The target is an MmcQ/YjbR family DNA-binding protein from an Acidobacteriota bacterium.

Target sequence: MSYEAMRRLALALPGVEEGTCYGTPAWRVAGKLFARLREDGALVLRTDLDERERLMSSDPEAFYVTDHYLAYPWVLVRLSNVRRDRLRALIDSAWQRSAPKTLRADVGPRGKKA

Starting nanobody, numbered sequentially along the chain: EVQLVESGGGLVQPGGSLRLSCAASGVTPRVISMGWFRQAPGKGREFVATHYRRGKKYRTNYADSVKGRFTISRDNAGNSVYLQMNSLRAEDTAVYYCLFEEKRDPDDLDSINYWGQGTQVTVSS

Modelled complex:
């Protein structure tokens, strides 16, 4: 996957805004970071520790972690080693872990009905 | 709080040049990055360029679509960032936003982005 293709997948999700995090592109929803690009081209994605272990065990060429992120629920992704459909699912999952409930549910408060 | 004001936008013909400026107030030593994004009609805001500190060195990063045509720079004090735009094309038409990035707490994996109000650049034959 290319950077631009990954970027389009992230921006297709509701409420996603592109900014920077430590000088490189980053994607946030409602002010919460769920993805950032490193200077070396790796994508850092929000996950959970169990999912990270499964990803790294199943595909160590694509997924890894550094000491900086080891204690936190993030995984590093080598974009060139991951297919589009798999990356889309991972980005969707990262977004869902960070997005407020109102963006995740199609339960708009249009009439302010509970 | 960092507050930002862009200037230098305008109407220009294809192949022309413009220089955008962004003046900041409230800048602190925690500011680690300055940059530019742009938003074309009907599109989301997209990355253009950053000038940021990594250790003792400053680095730049550019979107592929502007490499070789745009140059980011700043003043020595870090209160202003500039974007020199050369060889402009119709697809560069957008509102250009200045961004300053402030480091949060030392242990935080995130940072704070401050945005300007935008300046219009129109490239039209």
């Amino acid at each position: 996957m290319s950077y631009e293709a990954m970027r389009r997948l992230a921006l297709a999700l509701p409420g996603v805004e592109e900014g920077t995090c430590y000088g490189t592109p980053a994607w946030r929803v409602a002010g919460k970071l769920f993805a950032r690009l490193r200077e070396d081209g790796a994508l850092v994605l929000r996950t959970d520790l169990d999912e990270r272990e499964r990803l790294m065990s199943s595909d160590p060429e694509a997924f890894y972690v550094t000491d900086h992120y080891l204690a936190y629920p993030w995984v590093l992704v080598r974009l060139s080693n991951v297919r589009r459909d798999r990356l889309r699912a991972l980005i969707d999952s990262a977004w869902q872990r960070s997005a407020p409930k109102t963006l995740r549910a199609d339960v708009g408060p249009r009439g302010k009905k509970a | 709080e960092v507050q930002l004001v862009e200037s230098g936008g305008g109407l220009v013909q294809p192949g022309g040049s413009l220089r955008l400026s962004c003046a900041a107030s409230g800048v602190t030593p925690r500011v680690i990055s300055m940059g530019w994004f742009r938003q074309a009609p009907g599109k989301g805001r997209e990355f253009v360029a950053t000038h940021y500190r990594r250790g003792k060195k400053y680095r730049t990063n550019y979107a592929d679509s502007v490499k070789g045509r745009f140059t980011i720079s700043r003043d020595n004090a870090g209160n202003s960032v500039y974007l020199q735009m050369n060889s402009l094309r119709a697809e560069d038409t957008a509102v250009y936003y200045c961004l300053f990035e402030e480091k949060r707490d030392p242990d935080d994996l995130d940072s704070i982005n401050y945005w300007g109000q935008g300046t219009q650049v129109t490239v039209s034959s």

All structures and changes in binding described here are computed predictions, not measurements.

## Variant 1: S33A

The binder's Ser33, in CDR1, only grazes target Thr20 and Gly23. With alanine there, the design ranks better and becomes the incumbent. Ala33 just brushes Gly23, while binder Lys103 gains a hydrogen bond to target Tyr22. The serine hydroxyl may have been an unsatisfied polar group at the interface.

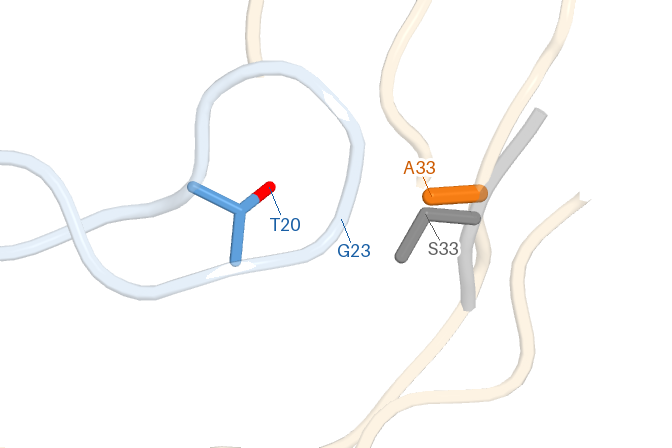
S33A beside target Thr20 and Gly23, with the old side chain gray, the new one orange and target residues blue. Each close-up shows one of several predicted models, with close polar atoms joined by dashes; a bond that most other predictions lack is treated as absent in the text.

## Variant 2: Y52S and N113D

In CDR2, Tyr52 packs against target Gly23 and Glu39 and hydrogen-bonds to the latter. In CDR3, Asn113 hydrogen-bonds to target Arg28 and the Thr20 backbone. The variant ranks about level, so the incumbent stays. Ser52 hardly reaches the target, whereas Asp113 forms a salt bridge with Arg28 and adds a bond to Thr20. Loss and gain may cancel, or both may be small.

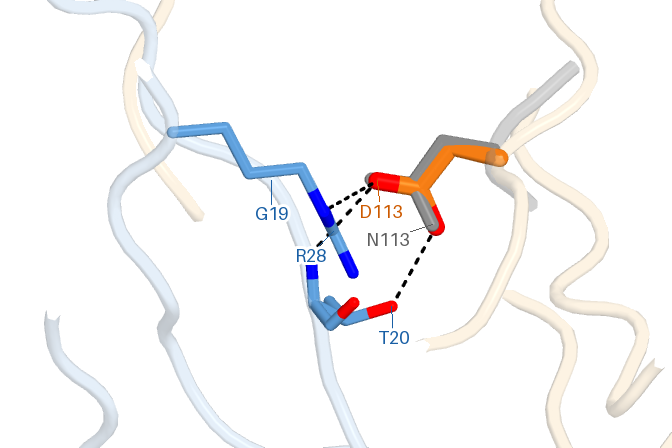
N113D with target Gly19, Thr20 and Arg28.

## Variant 3: E101H and N113D

The Asn113 edit returns with one at CDR3's Glu101, which packs against target Thr20 and Cys21 and hydrogen-bonds to Thr20 and the backbone of Tyr22 and Gly23. This pair ranks far worse and is dropped. No reliable pose emerges. Since Asp113 was tolerated in variant 2, suspicion falls on histidine, which probably cannot replace a carboxylate accepting several hydrogen bonds.

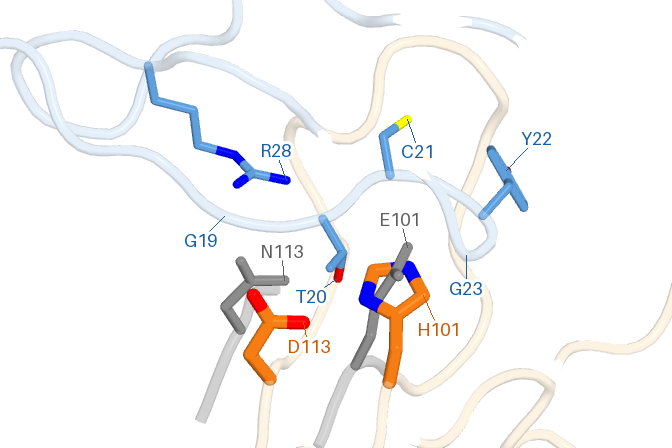
E101H and N113D with target Gly19 through Gly23 and Arg28.

## Variant 4: Y52N and S111G

Tyr52 contacts target Gly23 and Glu39, while CDR3's Ser111 bonds to target Arg28 through both backbone and side chain. Predicted to bind more weakly, the variant is set aside. Asn52 preserves the Gly23 packing and the Glu39 bond, but Gly111 scarcely meets Arg28, and binder Leu109 leaves target Trp74. The lost Arg28 bonds and glycine's flexibility are the likelier causes.

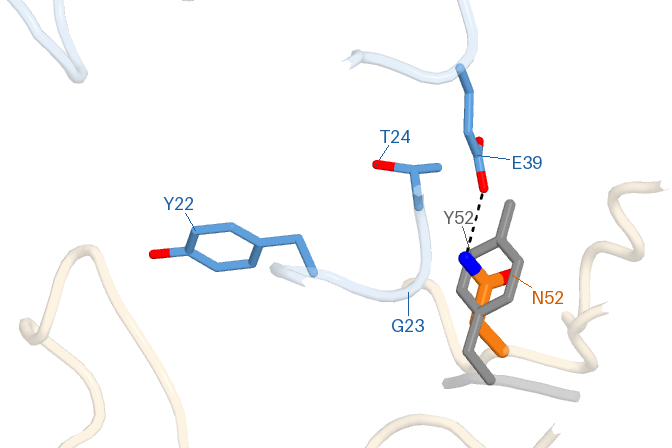
Y52N with target Tyr22, Gly23, Thr24 and Glu39.

## Variant 5: E101L and K103Y

Glu101 holds the target's Thr20 to Gly23 stretch, and its CDR3 neighbor Lys103 packs against and hydrogen-bonds to target Tyr22. The incumbent stands, as the variant ranks far worse. Its placement on the target is uncertain. Leucine's side chain can make none of glutamate's hydrogen bonds, which again points to position 101, although Tyr103 may contribute.

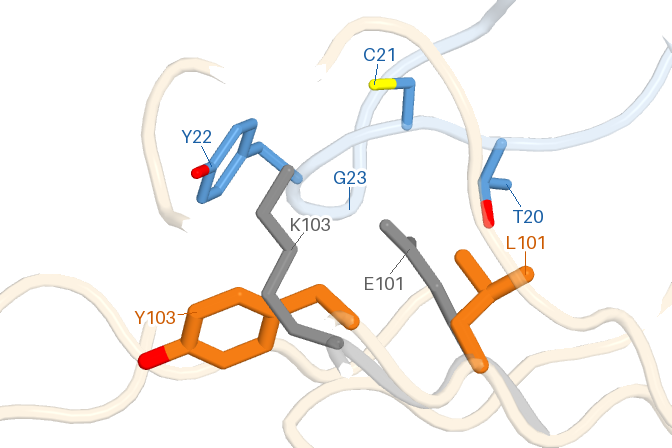
E101L and K103Y, laid onto the earlier design's pose, with target Thr20 through Gly23.

## Variant 6: K103R

Here Lys103, with its bond and packing to target Tyr22, changes alone. The ranking is essentially unchanged, and lysine stays. Arg103 barely reaches Tyr22, and binder Glu101 now packs against that residue. The lysine's hydrogen bond appears dispensable.

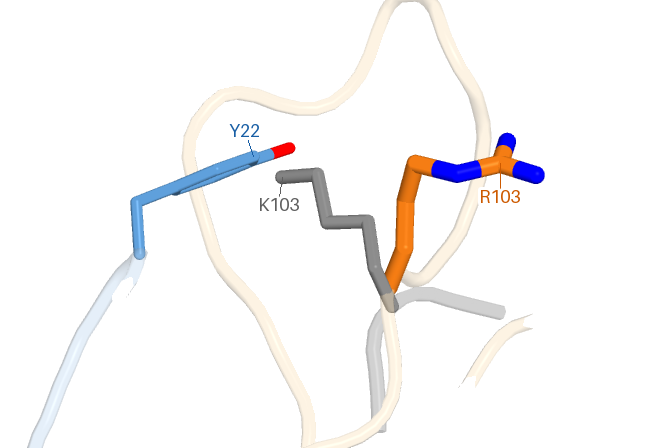
K103R beside target Tyr22.

## Variant 7: S111T and N113L

Ser111 and Asn113 both hydrogen-bond to target Arg28, and Asn113 also bonds to the target's Thr20 backbone. Together the edits are predicted to bind more tightly, giving a new incumbent. Thr111 retains one Arg28 bond and packs against target Tyr22, while Leu113 lies against target Gly19 and Arg28. Binder Glu46 gains a salt bridge to target Arg7, and Lys103 loses its Tyr22 bond. Added nonpolar contact plausibly outweighs the lost hydrogen bonds, though neither edit can be credited alone.

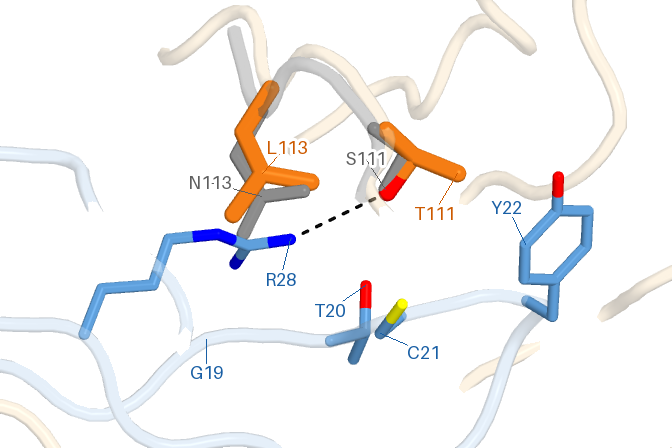
S111T and N113L with target Gly19 through Tyr22 and Arg28.

## Variant 8: Y52G

This edit removes the Tyr52 side chain, which packs against target Gly23 and bonds to Glu39. It makes no appreciable difference to the ranking and is not adopted. Gly52 has no lasting contact, but binder Arg54, Arg59 and Asn61 pick up contacts with target Tyr22, Glu39 and Gly23, respectively. These neighbors may compensate.

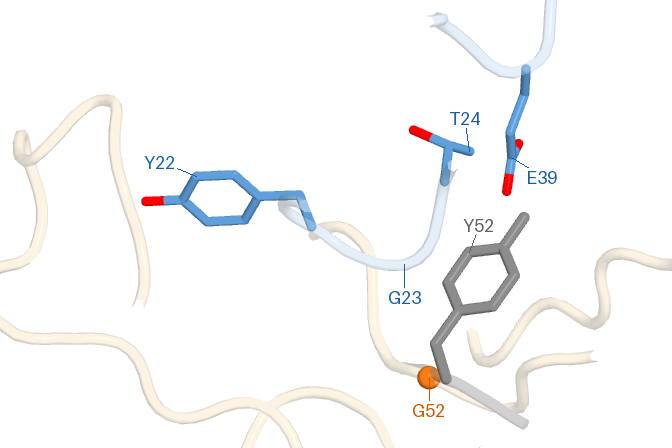
Y52G with target Tyr22, Gly23, Thr24 and Glu39.

## Variant 9: K103V and D110W

Lys103 rests against target Tyr22, while CDR3's Asp110 forms a salt bridge with target Arg28 and packs against Leu33. The result ranks far worse and is discarded. Val103 still meets Tyr22, but Trp110 finds no stable contact, and binder Leu113 loses its Arg28 packing. Trading the charge pair for a bulky ring is the probable cost.

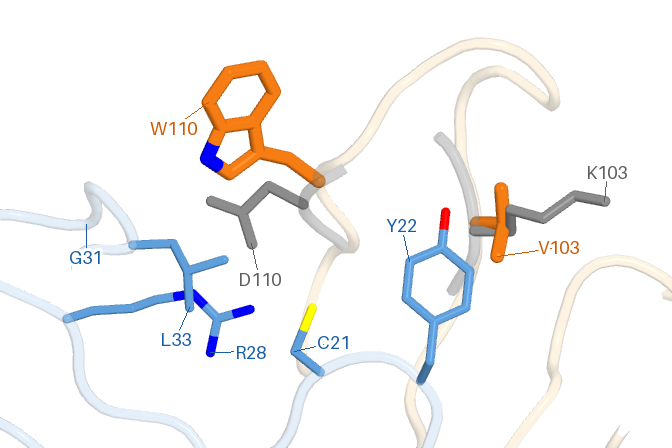
D110W and K103V with target Cys21, Tyr22, Arg28, Gly31 and Leu33.

## Variant 10: R54Y and D108F

Arg54 in CDR2 packs and forms a salt bridge with target Glu39, and Asp108 in CDR3 bonds through its backbone to target Tyr22. The variant ranks better and takes over as incumbent. Tyr54 only skims Glu39, while Phe108 keeps the backbone bond and adds packing against target His68 and Tyr72. This aromatic contact is the likelier benefit, although the edits are not separated.

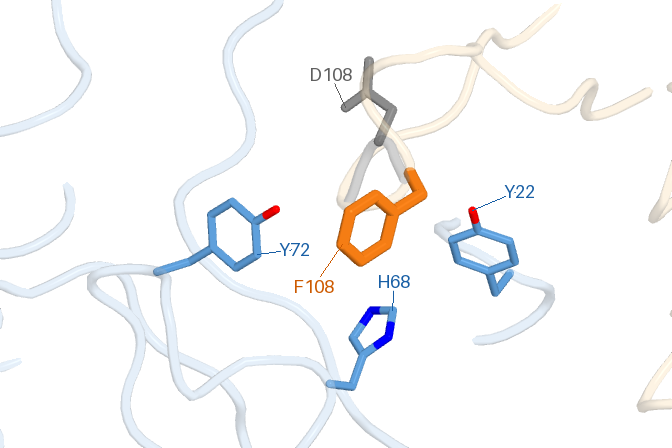
D108F with target Tyr22, His68 and Tyr72.

## Variant 11: K103E and D110Y

Lys103 now has no persistent target contact, while Asp110 still engages target Arg28 and Leu33. Predicted binding is far weaker, and neither edit is kept. Glu103 packs and bonds with target Tyr22, but Tyr110 makes no lasting contact, and binder Phe47 and Phe108 lose their backbone bonds. As with tryptophan, an aromatic ring seems a poor substitute for the salt bridge.

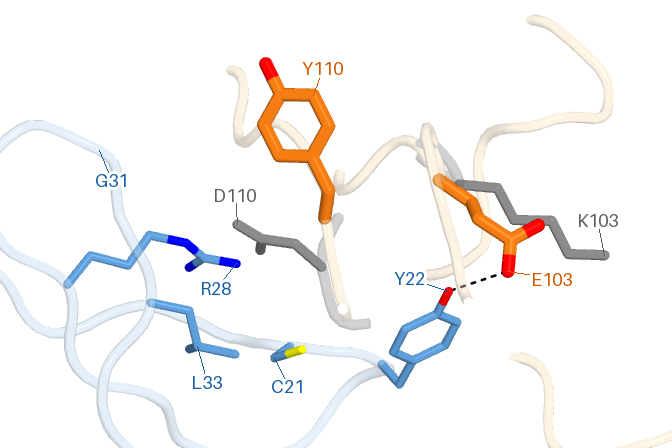
D110Y and K103E with target Cys21, Tyr22, Arg28, Gly31 and Leu33.

## Variant 12: I32V and K103E

Ile32 in CDR1 packs against target Tyr22, and Lys103 has no regular partner on the target. This combination ranks worse, leaving the incumbent in place. Val32 and Glu103 both contact Tyr22, but binder Glu101 stops packing there and binder Glu46 loses its salt bridge to target Arg7. Either edit could be responsible.

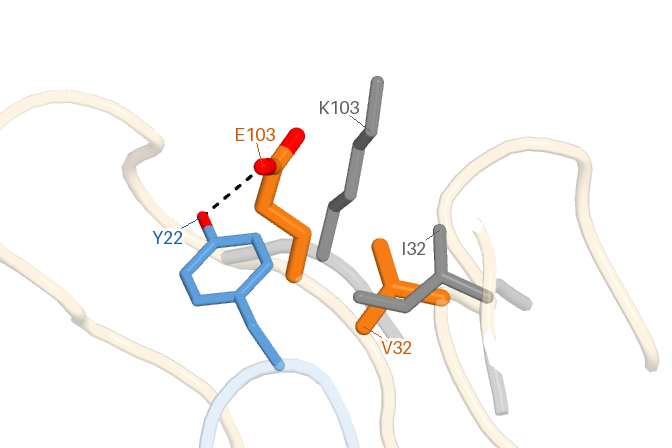
I32V and K103E beside target Tyr22.

## Variant 13: T111E and L113N

Thr111 packs against target Tyr22 and bonds to Arg28, while Leu113 covers target Gly19 and Arg28. The variant ranks far worse and goes no further. No dependable pose is found. Earlier incumbents accommodated Asn113, so Glu111 is the stronger suspect, perhaps too long for the site or repelled by neighboring binder Asp110.

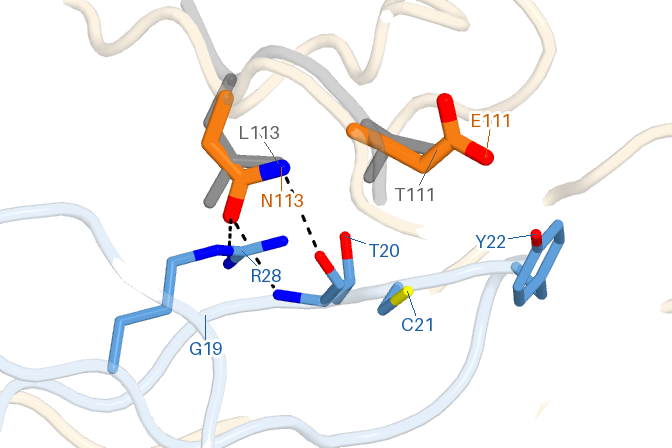
T111E and L113N with target Gly19 through Tyr22 and Arg28.

## Variant 14: K103E

Lys103, still without a consistent target contact, is the only residue changed. Glutamate is predicted to bind more weakly and is rejected. It bonds to target Tyr22, yet binder Glu46, Phe47 and Glu101 each lose a contact, as in variant 12. Extra negative charge near Glu101 may unsettle the loop. The drop is smaller than in variant 11, suggesting that D110Y added to that loss.

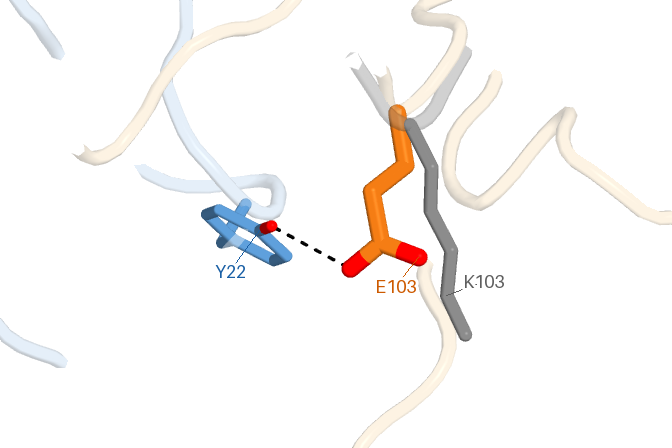
K103E beside target Tyr22.

## Variant 15: I32V

On its own, this edit trims one carbon from Ile32, which leans on target Tyr22. The design ranks worse, so isoleucine remains. Val32 still packs against Tyr22, and binder Tyr54 gains packing with target Glu39. The contacts do not explain the decline, though valine may fill the space less snugly.

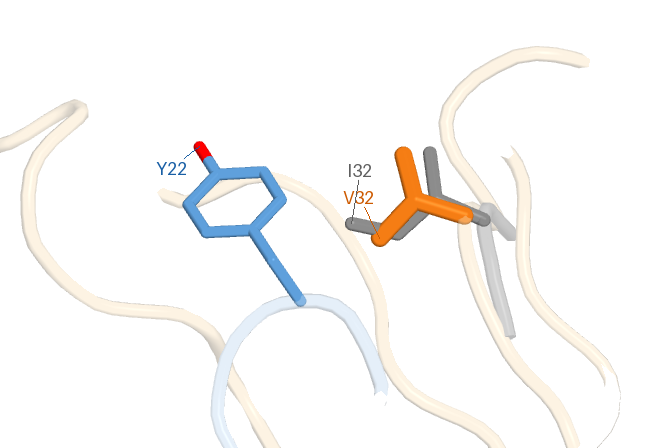
I32V beside target Tyr22.

## Variant 16: D107E

Asp107 in CDR3 has no sustained contact with the target. Lengthening it to glutamate ranks worse, and the incumbent holds. Glu107 grazes target Tyr72, while binder Leu109 exchanges its contact with target His68 for one with Trp74. The longer side chain may shift the loop unfavorably.

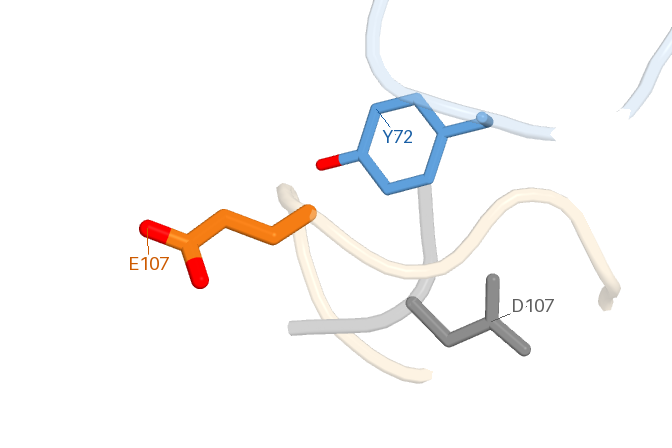
D107E near target Tyr72, with the old binder laid onto the new pose.

## What the predictions favor

The best design is variant 10, carrying S33A, R54Y, D108F, S111T and N113L. It ranks far better than the start and has a confidently predicted interface.

Final sequence: EVQLVESGGGLVQPGGSLRLSCAASGVTPRVIAMGWFRQAPGKGREFVATHYRYGKKYRTNYADSVKGRFTISRDNAGNSVYLQMNSLRAEDTAVYYCLFEEKRDPDFLDTILYWGQGTQVTVSS

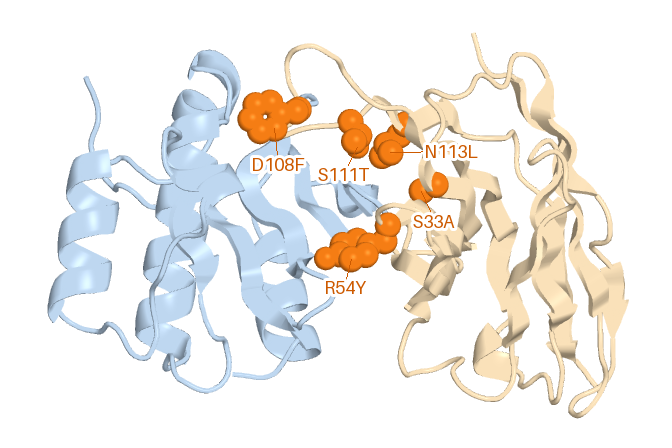
The final complex, with the target pale blue, the binder pale orange and side chains that differ from the start as orange spheres.

The predictions favor two acidic anchors in the binder: Glu101 at the target's Thr20 to Gly23 strand and loop, and Asp110 opposite target Arg28. Every variant replacing either ranks far worse, though each also carries a second edit.

Around these anchors, nonpolar packing is favored. Binder Phe108 and Leu109 cover the target's His68, Tyr69 and Tyr72 patch, Ile32 and Thr111 meet its Tyr22, and Leu113 lies against its Gly19 and Arg28. Alanine is preferred to serine at binder position 33, while position 52 is tolerant. Framework Phe37 and Phe47, never varied, rest along the target strand from Glu18 to Thr20.

The predictions disfavor shortening binder Ile32 or placing glutamate at 103 or 107. Paired edits also argue against histidine or leucine at 101, aromatic rings at 110, and glycine or glutamate at 111.